Scientist: The target is an ABM domain-containing protein from bacteria: MPEYFRFVRITFDPSKYDAMMAHADSQVERIKGVPGVRAVRTVRVAENQTITIGRYDSKEAWEASAEQIASIWSGFAEFMTEEAYTRDGDMVWSYDRE

The starting antibody Fv, numbered sequentially along each chain, is: VH: EVQLQQSGPELVKPGASVKVSCKASGYTFTDAKIYWVKQNHGESLEWIAYISVEKFMFFYNQKFQGKATVTLDKSSSTAFMHLNSLTSEDSAVYYCARLGGGLVFWGQGTLVTVSA VL: QAVVTQESALTTSPGETVTLTCRSSTGAVTKKNKANWVQEKPDHLFSGLIGVGNNRVPGVPARFSGSLTGDKAVLTITGAQTEDEAIYFCALRIKVDYVFGGGTKLTVL

Modelled complex:
Amino acid sequence: MPEYFRFVRITFDPSKYDAMMAHADSQVERIKGVPGVRAVRTVRVAENQTITIGRYDSKEAWEASAEQIASIWSGFAEFMTEEAYTRDGDMVWSYDRE
Amino acid sequence: EVQLQQSGPELVKPGASVKVSCKASGYTFTDAKIYWVKQNHGESLEWIAYISVEKFMFFYNQKFQGKATVTLDKSSSTAFMHLNSLTSEDSAVYYCARLGGGLVFWGQGTLVTVSA
Amino acid sequence: QAVVTQESALTTSPGETVTLTCRSSTGAVTKKNKANWVQEKPDHLFSGLIGVGNNRVPGVPARFSGSLTGDKAVLTITGAQTEDEAIYFCALRIKVDYVFGGGTKLTVL
Repeated sequence: MPEYFRFVRITFDPSKYDAMMAHADSQVERIKGVPGVRAVRTVRVAENQTITIGRYDSKEAWEASAEQIASIWSGFAEFMTEEAYTRDGDMVWSYDRE
Repeated sequence: EVQLQQSGPELVKPGASVKVSCKASGYTFTDAKIYWVKQNHGESLEWIAYISVEKFMFFYNQKFQGKATVTLDKSSSTAFMHLNSLTSEDSAVYYCARLGGGLVFWGQGTLVTVSA
Repeated sequence: QAVVTQESALTTSPGETVTLTCRSSTGAVTKKNKANWVQEKPDHLFSGLIGVGNNRVPGVPARFSGSLTGDKAVLTITGAQTEDEAIYFCALRIKVDYVFGGGTKLTVL
């Protein structure tokens, strides 16, 4: 079963960046409570945009986790200036350096 | 024909909770955005929350954070709204609606009455 | 917080063209605001009229049309009918919220 990735791009108010990151830190225990999640990484790709990359054991693990993950995302609305953009799919190729 | 069918009226005591359902029929549910709206005194409308079914993301009006929780059952094409810790100020007609897209449809409304 | 403003009441006659406006306190209404128009008839009967992109909801009479004119969203009823007597709400997307106007009561005499 291939691992499954979900990408969420947030467009946010740059003046609220520190508050948004503090909120993200406060959500770590909730993220730990999501059984199918293996990693969550957030990358700042522009002054006003981040992409959060969630790695899941499988598509089925993502689907089982989706409601908990949606609840966590709902707390980010106060920082956002437009709707999030999402993409997800199976991991079909990978390379890790030893 | 597209319809949004809501659950029936609720009469409850202060402090109770209610669950309002909204079943979509005659339409594909997967690309819908379902909004919950409160109508106060038969006049003003306030949005409560919405569910982006495609993105599987939920958003809440800050005013209703902690009061309302929305959930989704894709298999039955049904959205739910849970209202907790009810007071007389929560007495209203509640609507589900598909808003913000090319198709705009409203449920028939669910009357919630909170009475001692 | 953002306020969406509509005329409180308008009166027209059968056959006349009437326009209803919808303004935002945060600036000009654009396509990003994803304007929606809904009709409320007696007994809390809500019907969608115009969706995003000013698309008429299927089954809505052709006399209803939406546009963005100047800084406003506009609902036009071309050749009003007595059955069009209703309250008309607009809703605008502002950031991630939808904000409703106060509604326009249209009287058709």

Colleague: All structures and binding outcomes here come from computation, with nothing measured in an experiment.

Scientist: The first step is VH F59I, in CDR-H2, where the phenylalanine rests against the target's Ala77 and Met80. What happens?

Colleague: Predicted affinity is essentially unchanged, so the starting sequence remains the working design. Isoleucine keeps Ala77 but loses Met80, while VH Thr71 picks up the target's Glu67. A smaller hydrophobic side chain seems adequate here.

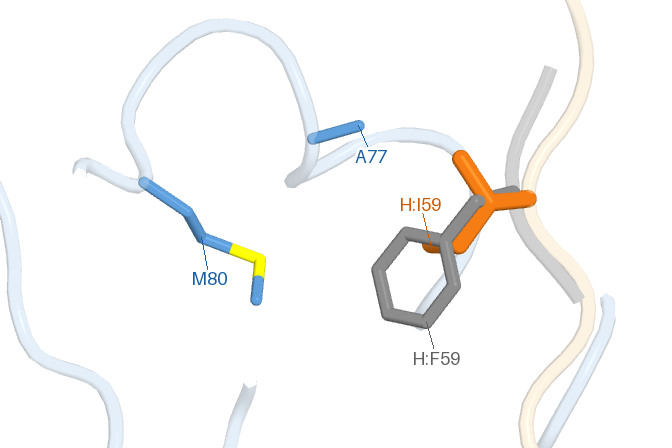
VH F59I beside the target's Ala77 and Met80, with the old side chain gray, the new one orange and target residues blue. These views use one predicted model apiece and draw its polar contacts as dashes; a bond that most other predictions lack is treated as absent in the text.

Scientist: What about VH K55W? This CDR-H2 lysine forms a salt bridge with the target's Glu83, hydrogen bonds to Arg6 and the Ala84 backbone, and lies against Thr86.

Colleague: It ranks far lower and is dropped. The complex cannot be placed reliably, so there are no new contacts to interpret. A bulky indole may simply not fit where a slender, polar side chain does.

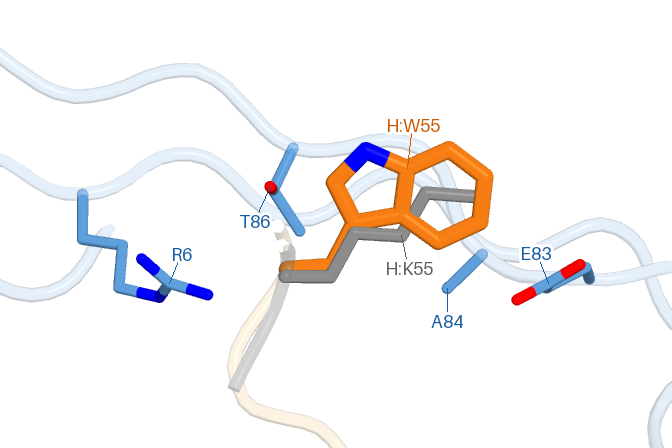
VH K55W with the target's Arg6, Glu83, Ala84 and Thr86.

Scientist: And VH K55Q+F56M? That changes the same lysine and its neighbor, which touches Ala66, Glu67 and Ala70 on a target helix.

Colleague: Predicted affinity increases greatly, and this becomes the working design. Gln55 gives up the salt bridge but retains the Arg6, Ala84 and Thr86 contacts. Met56 touches Ala66, and VH Leu72 gains a backbone hydrogen bond to the target's Glu67. Flexible, unbranched side chains may settle better here, though neither substitution can be credited alone.

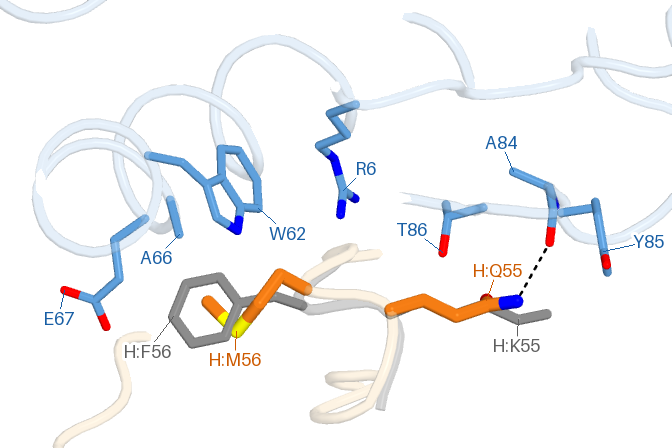
VH K55Q+F56M amid target residues including Arg6, Trp62, Ala66, Glu67 and Thr86.

Scientist: Next is VH Y50S, replacing a CDR-H2 tyrosine that hydrogen bonds to the target's Glu83.

Colleague: It ranks higher and joins the working design. Serine makes no lasting target contact, and VH Gln55 loses its bond to Ala84. However, VH Met56 gains a backbone hydrogen bond to Arg6, VH Met57 reaches Thr86, and VL Val96 meets Glu83. Removing the ring probably lets the surrounding loops sit more snugly.

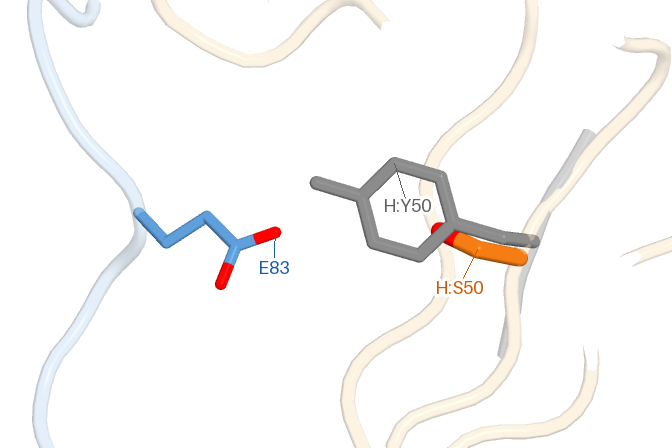
VH Y50S and the target's Glu83.

Scientist: How does VH K33T + VL K95A fare? Lys33, in CDR-H1, pairs with the target's Glu83, and Lys95, in CDR-L3, leans on Thr81.

Colleague: The pair is predicted to diminish binding and is set aside. Ala95 still touches Thr81, but Thr33 has no steady partner. VL Lys34 forms a salt bridge to Glu83 instead, while the contacts from VH Met56 to Arg6 and VL Val96 to Glu83 disappear. Losing the Lys33 charge pair is a plausible cost, though either substitution could be responsible.

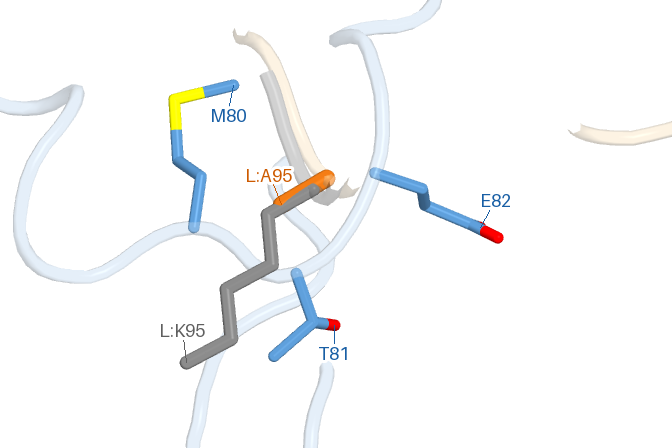
VL K95A beside the target's Met80, Thr81 and Glu82.

Scientist: Suppose the step is VH E54P + VL K95A. Glu54, in CDR-H2, has no stable target contact, and Lys95 is again on Thr81.

Colleague: This ranks lower than the working design. Pro54 also stays off the target and Ala95 keeps Thr81, but VH Met56 loses its bond to Arg6. Proline restricts the backbone and might distort the loop, although its effect cannot be separated from the alanine's.

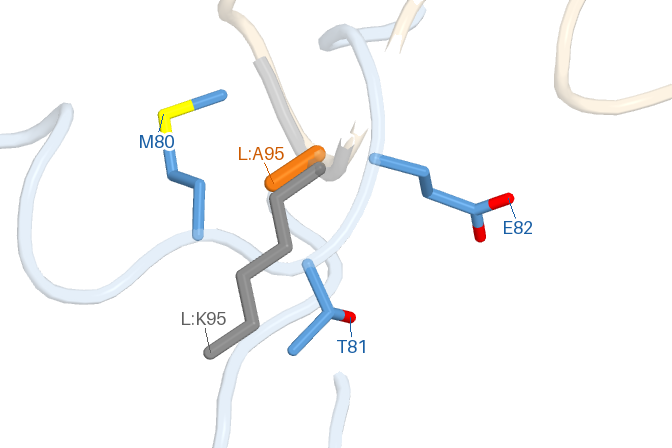
VL K95A with the target loop from Met80 to Glu82.

Scientist: And VH G100N + VL K95A? That combines the same change beside Thr81 with one at a CDR-H3 glycine that doesn't engage the target.

Colleague: Predicted affinity decreases. Asn100 finds no partner, and Ala95 stays on Thr81. VH Phe59 gains Ala77, but VH Met56 lets go of Arg6 and VL Val96 of Glu83. Glycine may allow a loop shape that asparagine disfavors, or the cost may lie with K95A.

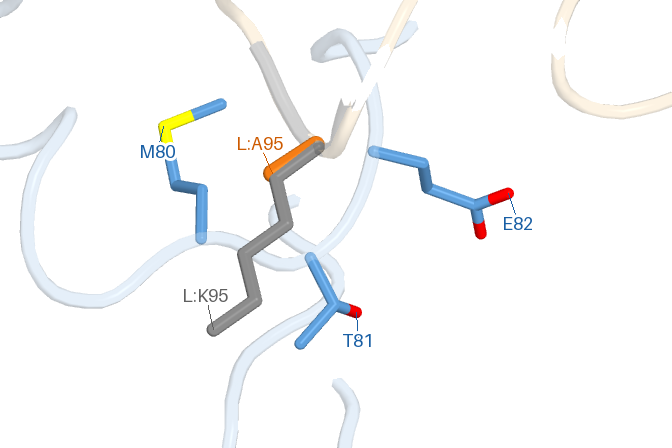
VL K95A near the target's Thr81, flanked by Met80 and Glu82.

Scientist: What does VH S52N do by itself? This CDR-H2 serine makes no persistent contact with the target.

Colleague: It is predicted to diminish binding. Asparagine doesn't engage the target either, yet the same two contacts vanish, VH Met56 with Arg6 and VL Val96 with Glu83. The effect looks indirect: perhaps the loop needs a small residue here to hold its shape.

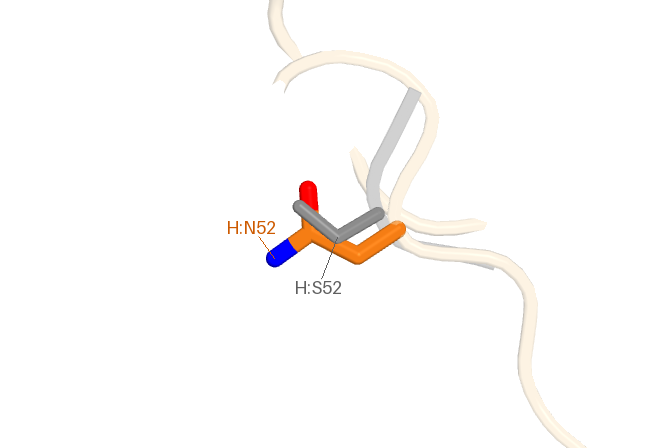
VH S52N, with no target residue near enough to be drawn.

Scientist: Now take VH F58K + VL K95R. Phe58, in CDR-H2, covers the target's Ala70, and Lys95 contacts Thr81.

Colleague: The combination ranks lower. Lys58 forms a salt bridge with Glu67 and touches Ala70 and Ser71. Arg95 keeps Thr81 and hydrogen bonds to the backbones of Glu78 and Met80, but comes close to the target's positively charged Lys16. VH Phe59 and Thr71 gain contacts, while VH Met56 loses Arg6 and Glu67. Charge repulsion and the disturbance of Met56 may outweigh the new bonds.

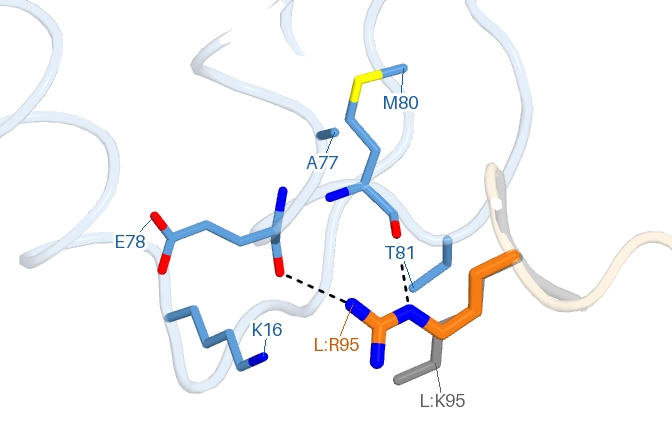
VL K95R with the target's Lys16, Ala77, Glu78, Met80 and Thr81.

Scientist: What about VL V96L? That CDR-L3 valine nestles among the target's Ala77, Met80, Glu82 and Glu83.

Colleague: Predicted affinity decreases. Leucine reaches the same residues, but neighboring VL Lys95 comes away from Thr81. The longer side chain probably nudges the loop outward, suggesting that valine already fills the space.

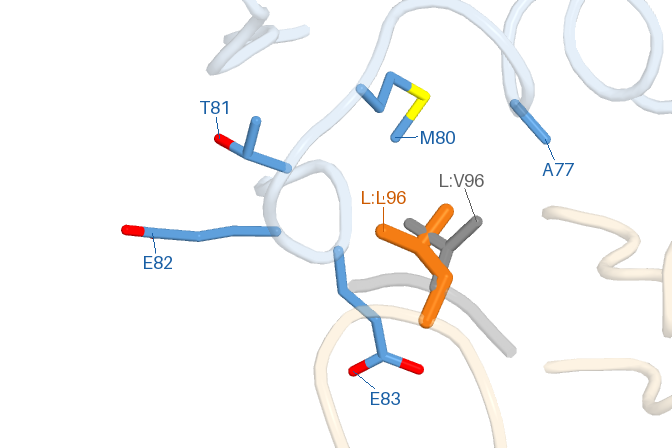
VL V96L among the target's Ala77, Met80, Thr81, Glu82 and Glu83.

Scientist: Then VH V104D + VL K95A, changing a CDR-H3 valine with no steady target contact along with the lysine on Thr81?

Colleague: That ranks lower. Asp104 doesn't engage the target and Ala95 retains Thr81, while VH Met56 loses Arg6 and VL Val96 loses Glu83. These contacts don't reveal the cause. K95A is common to several lower-ranking steps, which casts suspicion on it, but it never appears alone.

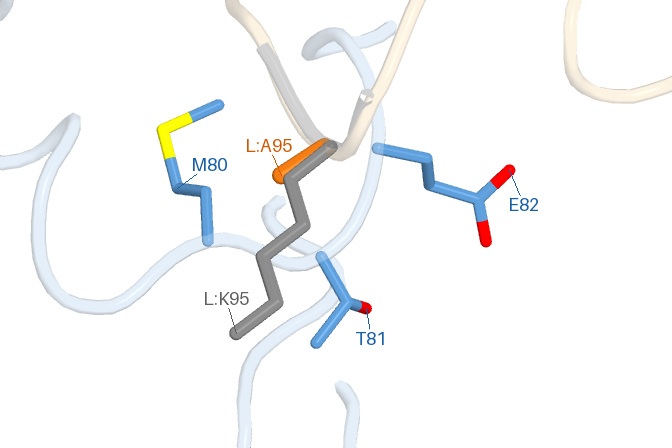
VL K95A facing the target's Met80, Thr81 and Glu82.

Scientist: Consider VH F59M + VL R93K. In the working design, Phe59 touches the target's Met80, and Arg93, in CDR-L3, lies against Glu83 and forms a salt bridge with it.

Colleague: Together they are predicted to diminish binding. Both replacements preserve those contacts, though VL Val96 slips off Glu83. The contacts explain little here. Arginine's broad guanidinium group may hold the glutamate better than lysine's amine does, but the methionine could matter too.

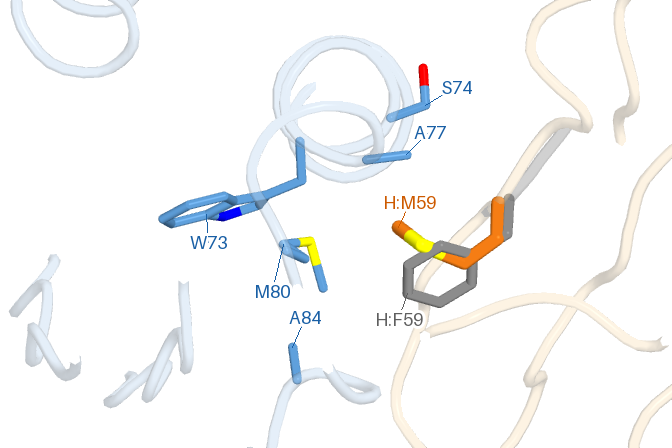
VH F59M with the target's Trp73, Ser74, Ala77, Met80 and Ala84.

Scientist: And VH F59I + VL R93Y, at those same positions facing Met80 and Glu83?

Colleague: Predicted affinity decreases. Ile59 touches Ala77 instead of Met80, and Tyr93 offers Glu83 a hydrogen bond in place of the salt bridge. VH Thr71 gains Glu67, but VL Val96 loses Ala77 and Glu83. Since F59I alone was neutral, the lost arginine is the likelier cause, although that comparison used the starting sequence.

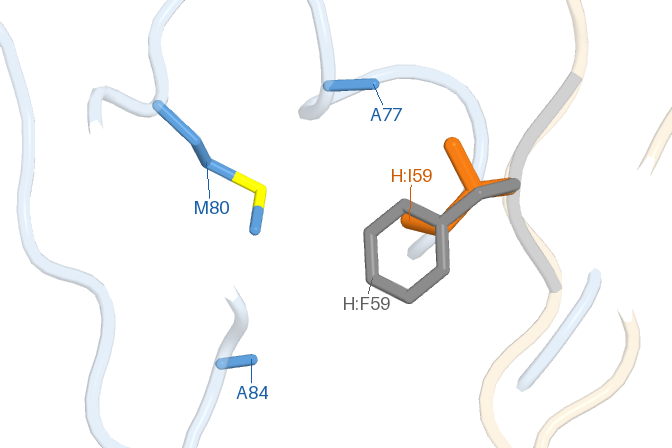
VH F59I near the target's Ala77, Met80 and Ala84.

Scientist: What comes of VH M57N + VL K95R? Met57, in CDR-H2, sits against the target's Trp73 and Thr86, and Lys95 against Thr81.

Colleague: It ranks far lower, with no dependable model of the complex. K95R still allowed a defined complex when paired with F58K, so suspicion falls on M57N. A short, polar amide is probably a poor replacement for methionine against a tryptophan ring.

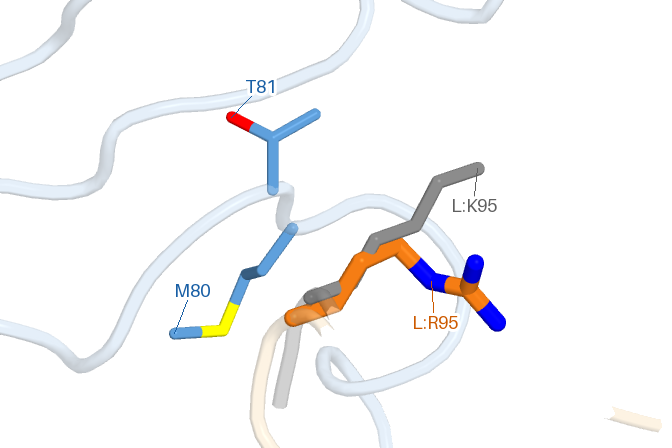
VL K95R with the target's Met80 and Thr81.

Scientist: How about VH F58Y+F59Q, replacing the phenylalanines on the target's Ala70 and Met80?

Colleague: This is predicted to diminish binding sharply. Tyr58 keeps Ala70, but Gln59 only grazes Met80 and Glu83, and VL Val96 loses Glu83. Position 59 tolerates isoleucine in the starting sequence, so lost hydrophobic character there is a likely cause, though the tyrosine's hydroxyl may contribute.

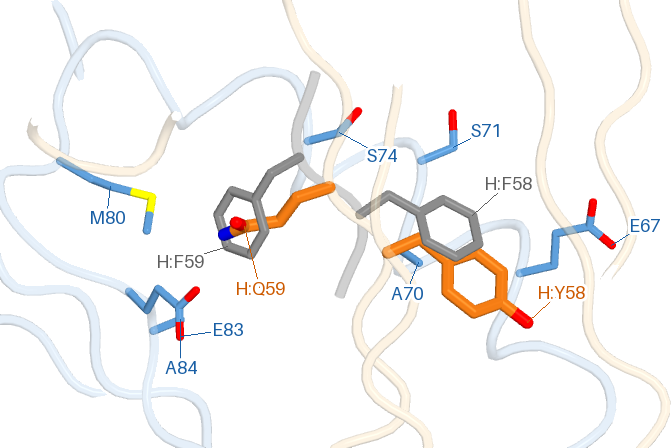
VH F58Y+F59Q with target residues including Glu67, Ala70, Met80 and Glu83.

Scientist: Which design comes out best overall?

Colleague: The one carrying VH Y50S+K55Q+F56M. It ranks far higher than the start, and its modelled interface is moderately confident: VH: EVQLQQSGPELVKPGASVKVSCKASGYTFTDAKIYWVKQNHGESLEWIASISVEQMMFFYNQKFQGKATVTLDKSSSTAFMHLNSLTSEDSAVYYCARLGGGLVFWGQGTLVTVSA VL: QAVVTQESALTTSPGETVTLTCRSSTGAVTKKNKANWVQEKPDHLFSGLIGVGNNRVPGVPARFSGSLTGDKAVLTITGAQTEDEAIYFCALRIKVDYVFGGGTKLTVL

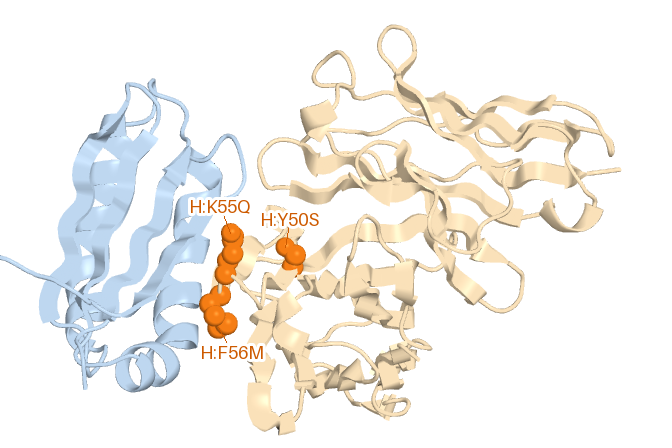
The whole final complex, with the target pale blue, the binder pale orange and side chains that differ from the start as orange spheres.

Scientist: So what does this target want from a binder?

Colleague: The predictions favor a largely hydrophobic CDR-H2 laid across the target's helical surface and neighboring strands. That means VH Met56 against Trp62, Ala66 and Glu67, Met57 against Trp73 and Thr86, Phe58 on Ala70, and a nonpolar residue at 59 near Met80. VH Gln55 and Met56 make backbone hydrogen bonds to Arg6, while the framework's Tyr60 touches Ser74 and Leu72 bonds to Glu67.

At the target's loop, they favor positive charge around Glu83 from VH Lys33 and VL Arg93, a compact valine at VL 96, and keeping VL Lys95 beside Thr81. Small residues suit VH 50 and 52, even without touching the target.

They disfavor tryptophan at VH 55 and leucine at VL 96. Less certainly, because these came in pairs, they disfavor polar replacements at VH 57 to 59 and an arginine reaching toward the target's Lys16. Extra hydrogen bonds or salt bridges are no guarantee: both steps that increase predicted affinity give up a polar contact with Glu83, apparently in exchange for a better overall fit.